User: The target is a ketosteroid isomerase homolog from Bacteroidota: MKTKLLTLLTFFSLLSITLTHAQESTLEKDVRELLDQYGSAVGSKSFSKMADCFHDDAMILPEGKPIVKGREEIIESFKWFESLDFAEQFIIEEVITAGEYSIARTRNIGSWKDPKTAESGNFEVKGLLILKPDQNGDLKIYRYMFNNNGK

The starting design is a 94-residue minibinder: DDDGASDAEVVREALRLVERYAREHGNLMAELFSAYLRHLLAEVGPDGAAELSEEEYRFIIRFLRGYFDEDDPDIRRFLEALRRRARRARRRAR

Predicted structure:
């Protein structure tokens, strides 16, 4: 057991930790950044930033409503949110890669408040998102299904 | 084309439908849209001092069509009344 052998073992251990951390961070980080961008856009009531989170031919599959197709129709369907204050956080429970697609299963938690009426509430939904890069390589929401996570 | 109901009366009717749906089905979007309808009632006020915009009427129409069956003649009539009000609001804004 010489100094060179100990130095080499320490180097391989540090390299392994760094590679594992970087790999997990890269995959989940990109998904988290997109979903945080979406949540921030909802909270700031920025429809242009909300639109930027979606792929051009994205679809939302809301509980109990028809599928909403296309970026413009998706934003229009949520414009009434402008009257309420929202905070929504995506907790990523799992991410799976399949070719160009990433699939995120989430638990979405948040709150709303109406500054006009002083009413407020909390919410929790299950989310399933299919994500893929756009033409510029930026990750976008391609399909988004959500429904109530029970009472 | 105006059936004599105020904007507040129309929003209250929409609210009754959506709140009932939210309670019966535990539907988050219906709960949130009920809050939106109560927001609209607060905007209009008890005397109807403010009128709903075309956009606000179209939000109501779009939401109701997602959750209620137009084969019900009462629902169909209500949606048609809302569409007429949306068109009137558009003409006012021009």
């Amino acid at each position: 057991m010489k100094t060179k052998l100990l130095t080499l073992l320490t180097f391989f251990s540090l390299l392994s930790i760094t590679l594992t951390h970087a790999q997990e961070s890269t995959l989940e980080k990109d998904v988290r950044e997109l979903l945080d961008q979406y949540g921030s856009a909802v909270g700031s009531k920025s429809f242009s930033k909300m639109a930027d989170c979606f792929h051009d031919d994205a679809m939302i599959l809301p509980e109990g409503k028809p599928i909403v197709k296309g970026r413009e129709e998706i934003i229009e369907s949520f414009k009434w949110f402008e009257s309420l204050d929202f905070a929504e956080q995506f907790i990523i429970e799992e991410v799976i890669t399949a070719g160009e697609y990433s699939i995120a299963r989430t638990r979405n938690i948040g709150s709303w408040k109406d500054p006009k009426t002083a009413e407020s509430g909390n919410f929790e939904v299950k989310g399933l998102l299919i994500l893929k890069p756009d033409q510029n390589g930026d990750l976008k929401i391609y399909r988004y299904m959500f429904n109530n996570n029970g009472k | 084309d105006d059936d004599g109901a105020s904007d507040a009366e129309v929003v209250r009717e929409a609210l009754r439908l959506v709140e009932r749906y939210a309670r019966e089905h535990g539907n988050l979007m219906a709960e949130l849209f009920s809050a939106y309808l109560r927001h609209l009632l607060a905007e209009v006020g008890p005397d109807g001092a403010a009128e709903l915009s075309e956009e606000e009427y179209r939000f109501i129409i779009r939401f109701l069509r997602g959750y209620f069956d137009e084969d019900d003649p009462d629902i169909r009539r209500f949606l048609e009344a809302l569409r007429r009000r949306a068109r009137r609001a558009r003409r006012r804004a021009r």

How does it sit?

Reply: Mainly on its second helix. Binder L28, M29, L32, F33, A35 and Y36 cover an aromatic target surface that includes W80, F81, F86, W112 and F123. Further along, binder R38 pairs with target E119, and binder H39 hydrogen-bonds to target D114. The preceding loop and the third helix add contacts around target E63, K65, K79 and N148. All structures and outcomes here come from computation and interface scoring, not from experiment.

User: Each trial builds on the parent, the best design so far. What do A42L and E43D do together?

Reply: The variant ranks lower, so the parent stays. L42 reaches target T117 as well as K116, and D43 forms a salt bridge with K116. However, binder M29, L32 and F33 all lose target W80, which may outweigh the gains there and elsewhere.

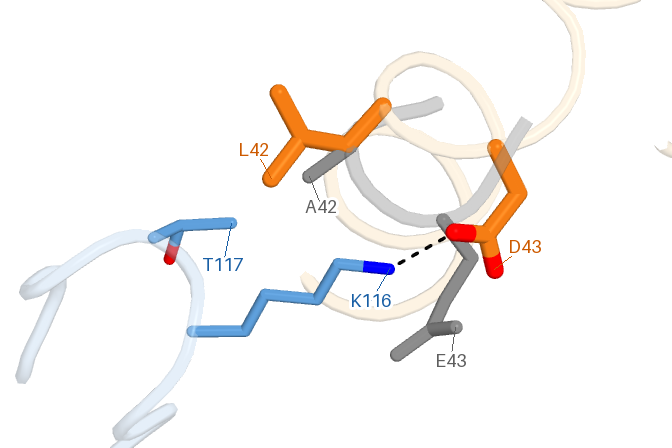
A42L and E43D beside target K116 and T117, with old side chains gray, new ones orange and target residues blue. These views use one predicted model apiece and draw its polar contacts as dashes; the discussion ignores those that don't recur across predictions.

User: What about F33I with Y67F?

Reply: Predicted affinity is far lower, and no reliable pose emerges. In the parent, F33 rests on target W80, while Y67 lies against target G64 and K65 and hydrogen-bonds to the E63 backbone. One swap removes an aromatic ring and the other a hydroxyl; either could matter.

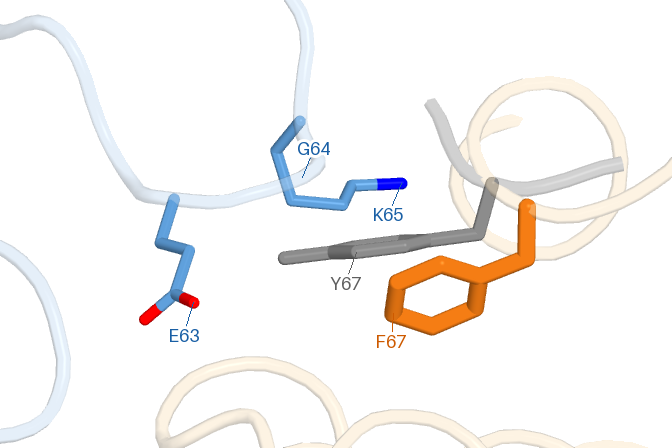
Y67F near target E63, G64 and K65.

User: And D1S?

Reply: It is superior by the score and becomes the parent. Neither residue makes lasting contact with the target, so the contacts don't explain the gain.

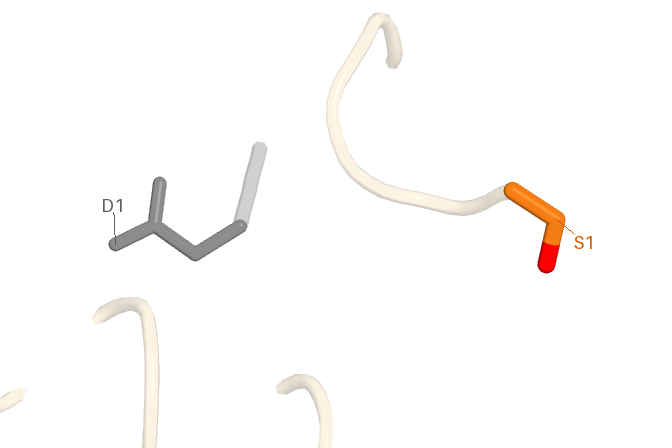
D1S, with the old binder laid onto the new pose and no target residue close enough to draw.

User: How does H39R fare?

Reply: The modelled interface deteriorates sharply, leaving the binder's placement uncertain. H39 fits against target S83, D114 and K116, hydrogen-bonding to D114. Arginine could in principle pair with that aspartate, but it may be too long for the space, and its charge would sit near K116.

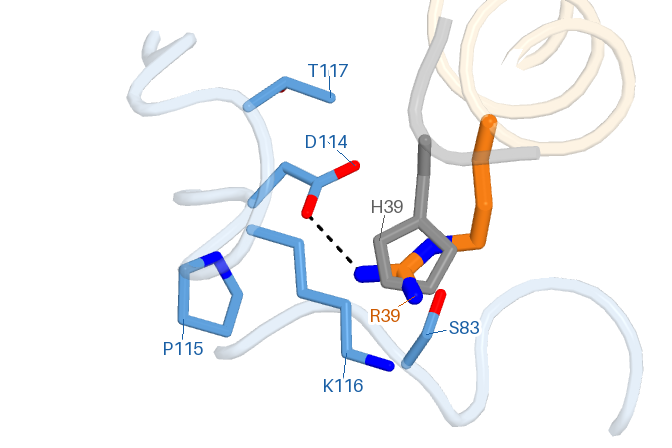
H39R among target S83, D114, K116 and T117.

User: What happens with N27Y and A35M?

Reply: The pair ranks far lower, with no dependable pose. N27 hydrogen-bonds to the backbone of target E63, and A35 sits against target W112. Tyrosine may forfeit that bond and methionine may crowd the tryptophan, but their effects can't be separated.

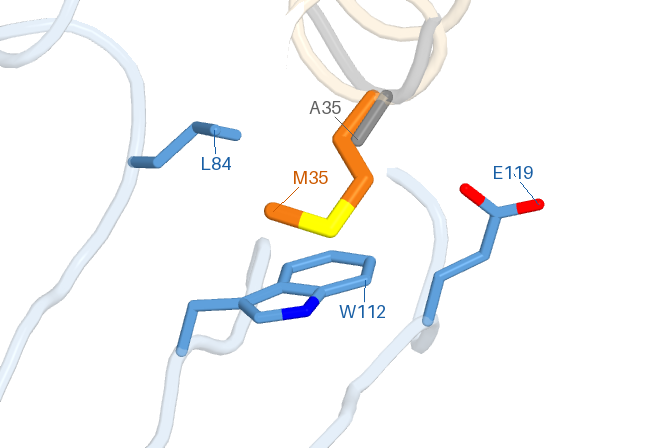
A35M near target L84, W112 and E119, with the variant laid onto the parent's pose.

User: Suppose two glycines change, G26Q and G66Q?

Reply: That is expected to reduce affinity greatly, and the docking becomes uncertain. The backbone of G26 hydrogen-bonds to target N148, while G66 only grazes target G64, K65 and P66. The loop at 26 may need glycine's flexibility, though this pairing can't establish that.

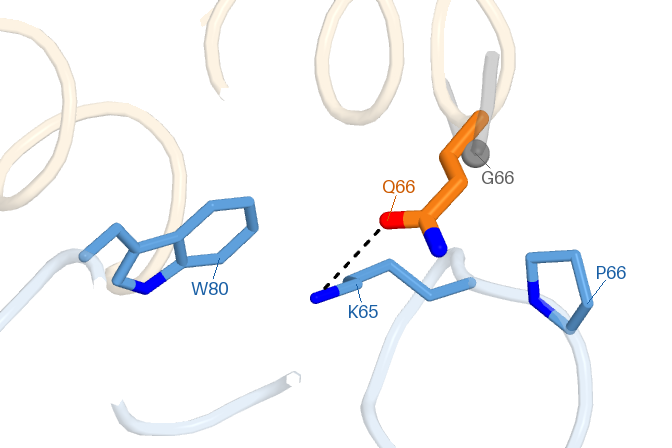
G66Q near target K65, P66 and W80.

User: And G66Q with Y36M?

Reply: It is inferior by the score. M36 keeps the tyrosine's contact with target W80 but trades S83 for F81 and L84. Q66 hydrogen-bonds to target K65 and touches P66 and W80. Meanwhile binder M29 and L32 lose W80, a possible cause of the decline. A pose survives with Q66 here, which hints that G26Q is the more disruptive swap in the previous trial.

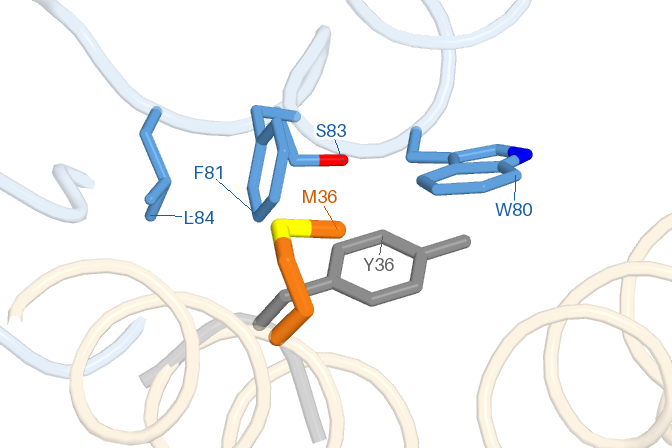
Y36M beside target W80, F81, S83 and L84.

User: What comes of M29E with A81V?

Reply: The modelled interface improves, and both swaps carry forward. M29 lies against target W80, F81 and F146, whereas E29 forms a salt bridge with target K65. Position 81 of the binder has no steady contact before or after. The new charge pair is a plausible explanation, although an indirect contribution from V81 is possible.

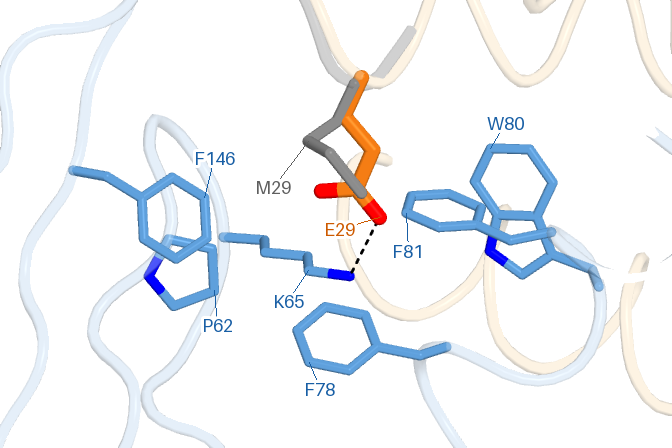
M29E amid target K65, F78, W80, F81 and F146.

User: How about F33Y and E43K?

Reply: Predicted affinity is much lower, without a trustworthy pose. F33 lies on target W80, where an added hydroxyl may fit poorly. E43 just brushes target K116, so lysine there could bring like charges together. Neither swap is tested alone.

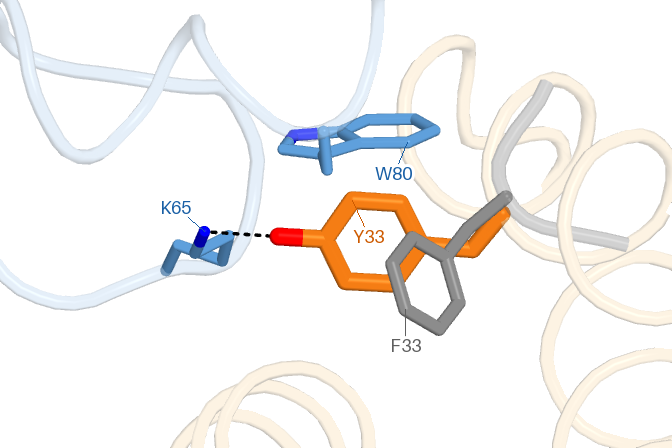
F33Y near target K65 and W80.

User: What does G66S do?

Reply: The ranking is essentially unchanged, and the parent keeps its glycine. Serine turns a glancing contact into packing against target K65, so there seems to be room for a side chain, but this small neutral one brings no clear benefit.

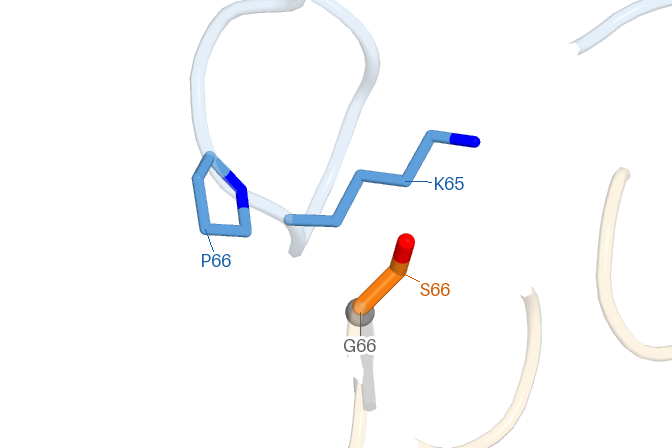
G66S beside target K65 and P66.

User: And L28K with R38F?

Reply: The variant is far inferior by the score and has no convincing pose. L28 sits against target F123 and N148, and R38 forms a salt bridge with target E119. The swaps put a charge beside an aromatic ring and remove a charge pair, both plausible costs.

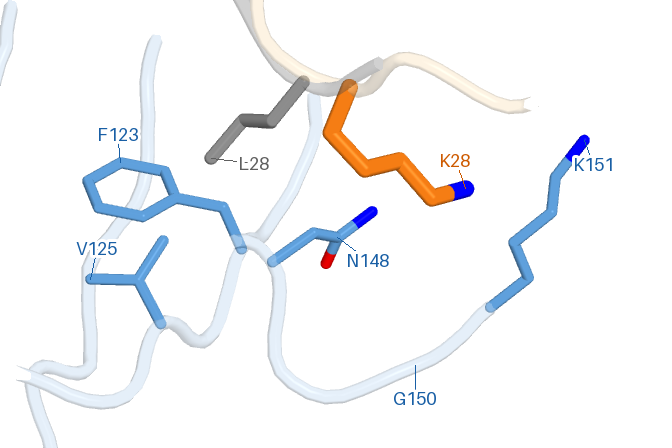
L28K near target F123, V125 and N148, with the variant laid onto the parent's pose.

User: What about L32P and R38Y?

Reply: They rank much lower, and the binder's position is unresolved. L32 nestles among target W80, F86 and W112, and proline would probably distort its helix. Tyrosine at 38 also cannot form a salt bridge with target E119.

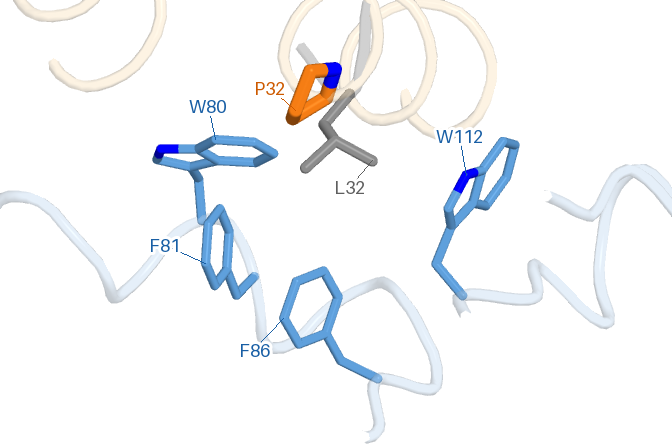
L32P among target W80, F81, F86 and W112, with the variant laid onto the parent's pose.

User: What does R38Y do alone?

Reply: By itself it is expected to reduce affinity sharply, again with no reliable pose. So the previous result needs no help from proline and says little about position 32. The likely cost is the lost salt bridge to target E119, though the ring's shape may contribute.

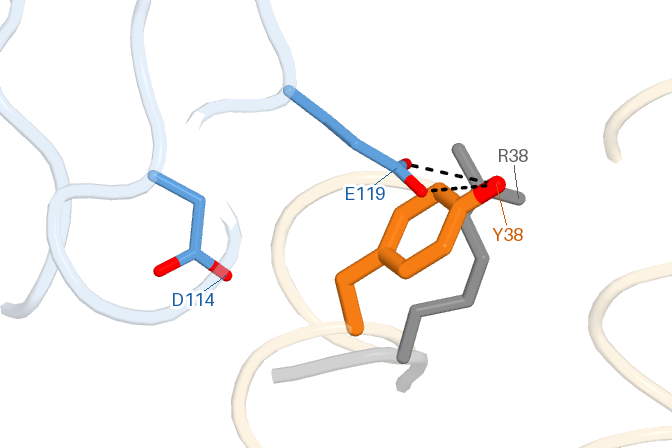
R38Y near target D114 and E119.

User: And A35S with R38L?

Reply: The modelled interface deteriorates badly, and no pose is dependable. Serine puts a hydroxyl where A35 meets target W112, and leucine removes the charge facing target E119. This fits a need for arginine at 38, but the serine may also count.

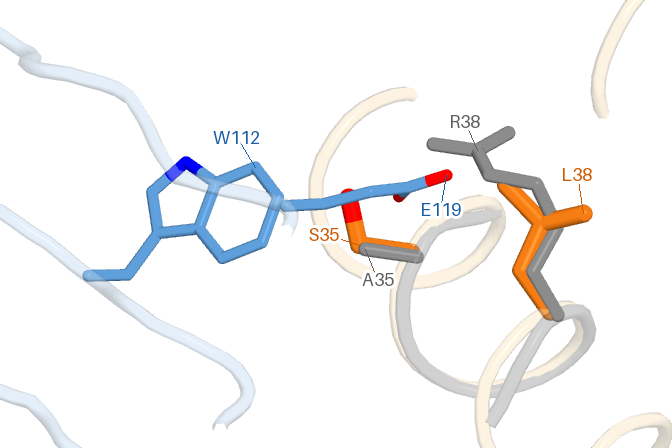
A35S and R38L near target W112 and E119, with the variant laid onto the parent's pose.

User: How do A35G and R62V fare?

Reply: They are far inferior by the score, with the docking left uncertain. Glycine removes the methyl group touching target W112, and valine shortens a side chain that rests on target S77 in the parent. Both also tend to favor helices less than the residues they replace, so either could be responsible.

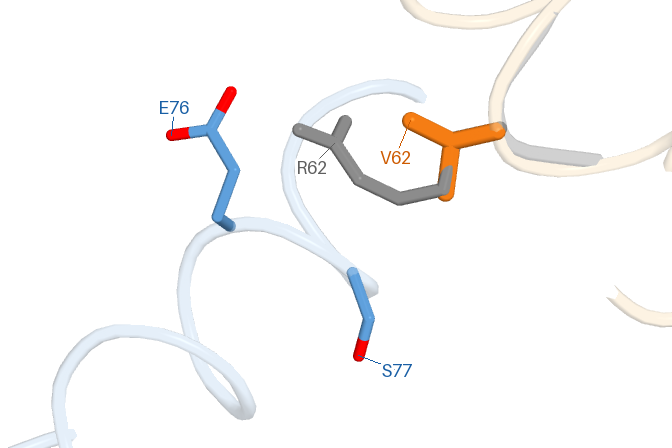
R62V near target E76 and S77, with the variant laid onto the parent's pose.

User: What about F59H with G66D?

Reply: Predicted affinity is higher, making this the new parent. H59 keeps the phenylalanine's contacts with target K79 and W80. D66 packs against target K65 and forms a salt bridge that glycine, serine and glutamine cannot. That charge may explain the gain, but the histidine's share is unknown.

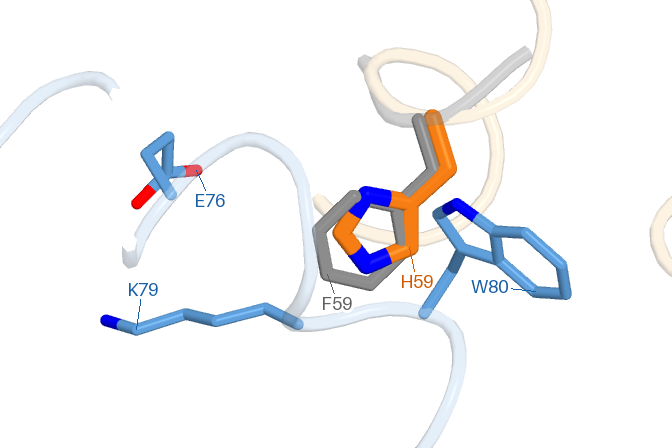
F59H beside target E76, K79 and W80.

User: And L32A with A35D?

Reply: The pair ranks far lower and gives no credible pose. Alanine would probably leave a gap where L32 meets target W80, F86 and W112, while aspartate would press a charge against W112 in place of A35. Either could upset the hydrophobic center.

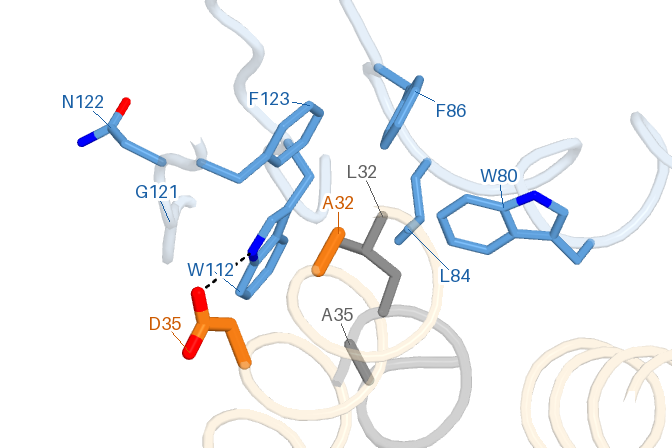
L32A and A35D near target W80, F86, W112 and F123, with the variant laid onto the parent's pose.

User: Which design is best overall?

Reply: The one carrying D1S, M29E, F59H, G66D and A81V. It ranks far higher than the start, and its interface is predicted with confidence: SDDGASDAEVVREALRLVERYAREHGNLEAELFSAYLRHLLAEVGPDGAAELSEEEYRHIIRFLRDYFDEDDPDIRRFLEVLRRRARRARRRAR

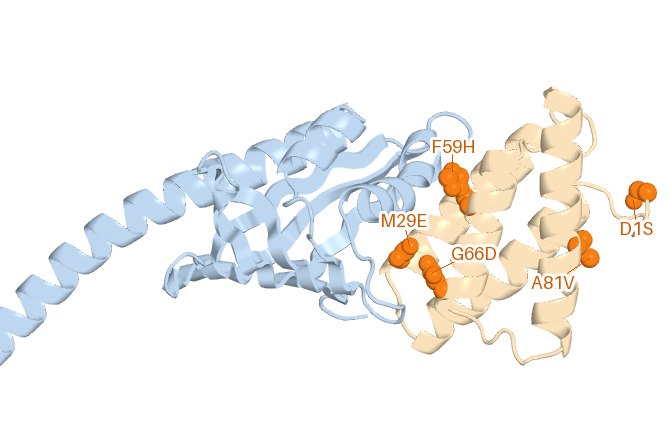
The final complex, with the target pale blue, the binder pale orange and side chains that differ from the start shown as orange spheres.

User: So what does this target want from a binder?

Reply: The predictions favor a helix with a hydrophobic face: binder L28 on target F123, L32 among W80, F86 and W112, F33 and Y36 on W80, and a small A35 against W112. Around it they favor specific polar partners, with binder R38 facing target E119, H39 facing D114, and acidic residues at 29 and 66 facing K65. The best design also keeps G26 bonded to target N148, N27 and Y67 bonded to the E63 backbone, and a ring at 59 against K79 and W80.

The clearest things to avoid are tyrosine at 38 and arginine at 39, each heavily penalized alone. Paired swaps also caution against charges or cavities in the hydrophobic face, replacing A35, and gaining contacts at the edge while loosening the hold on target W80.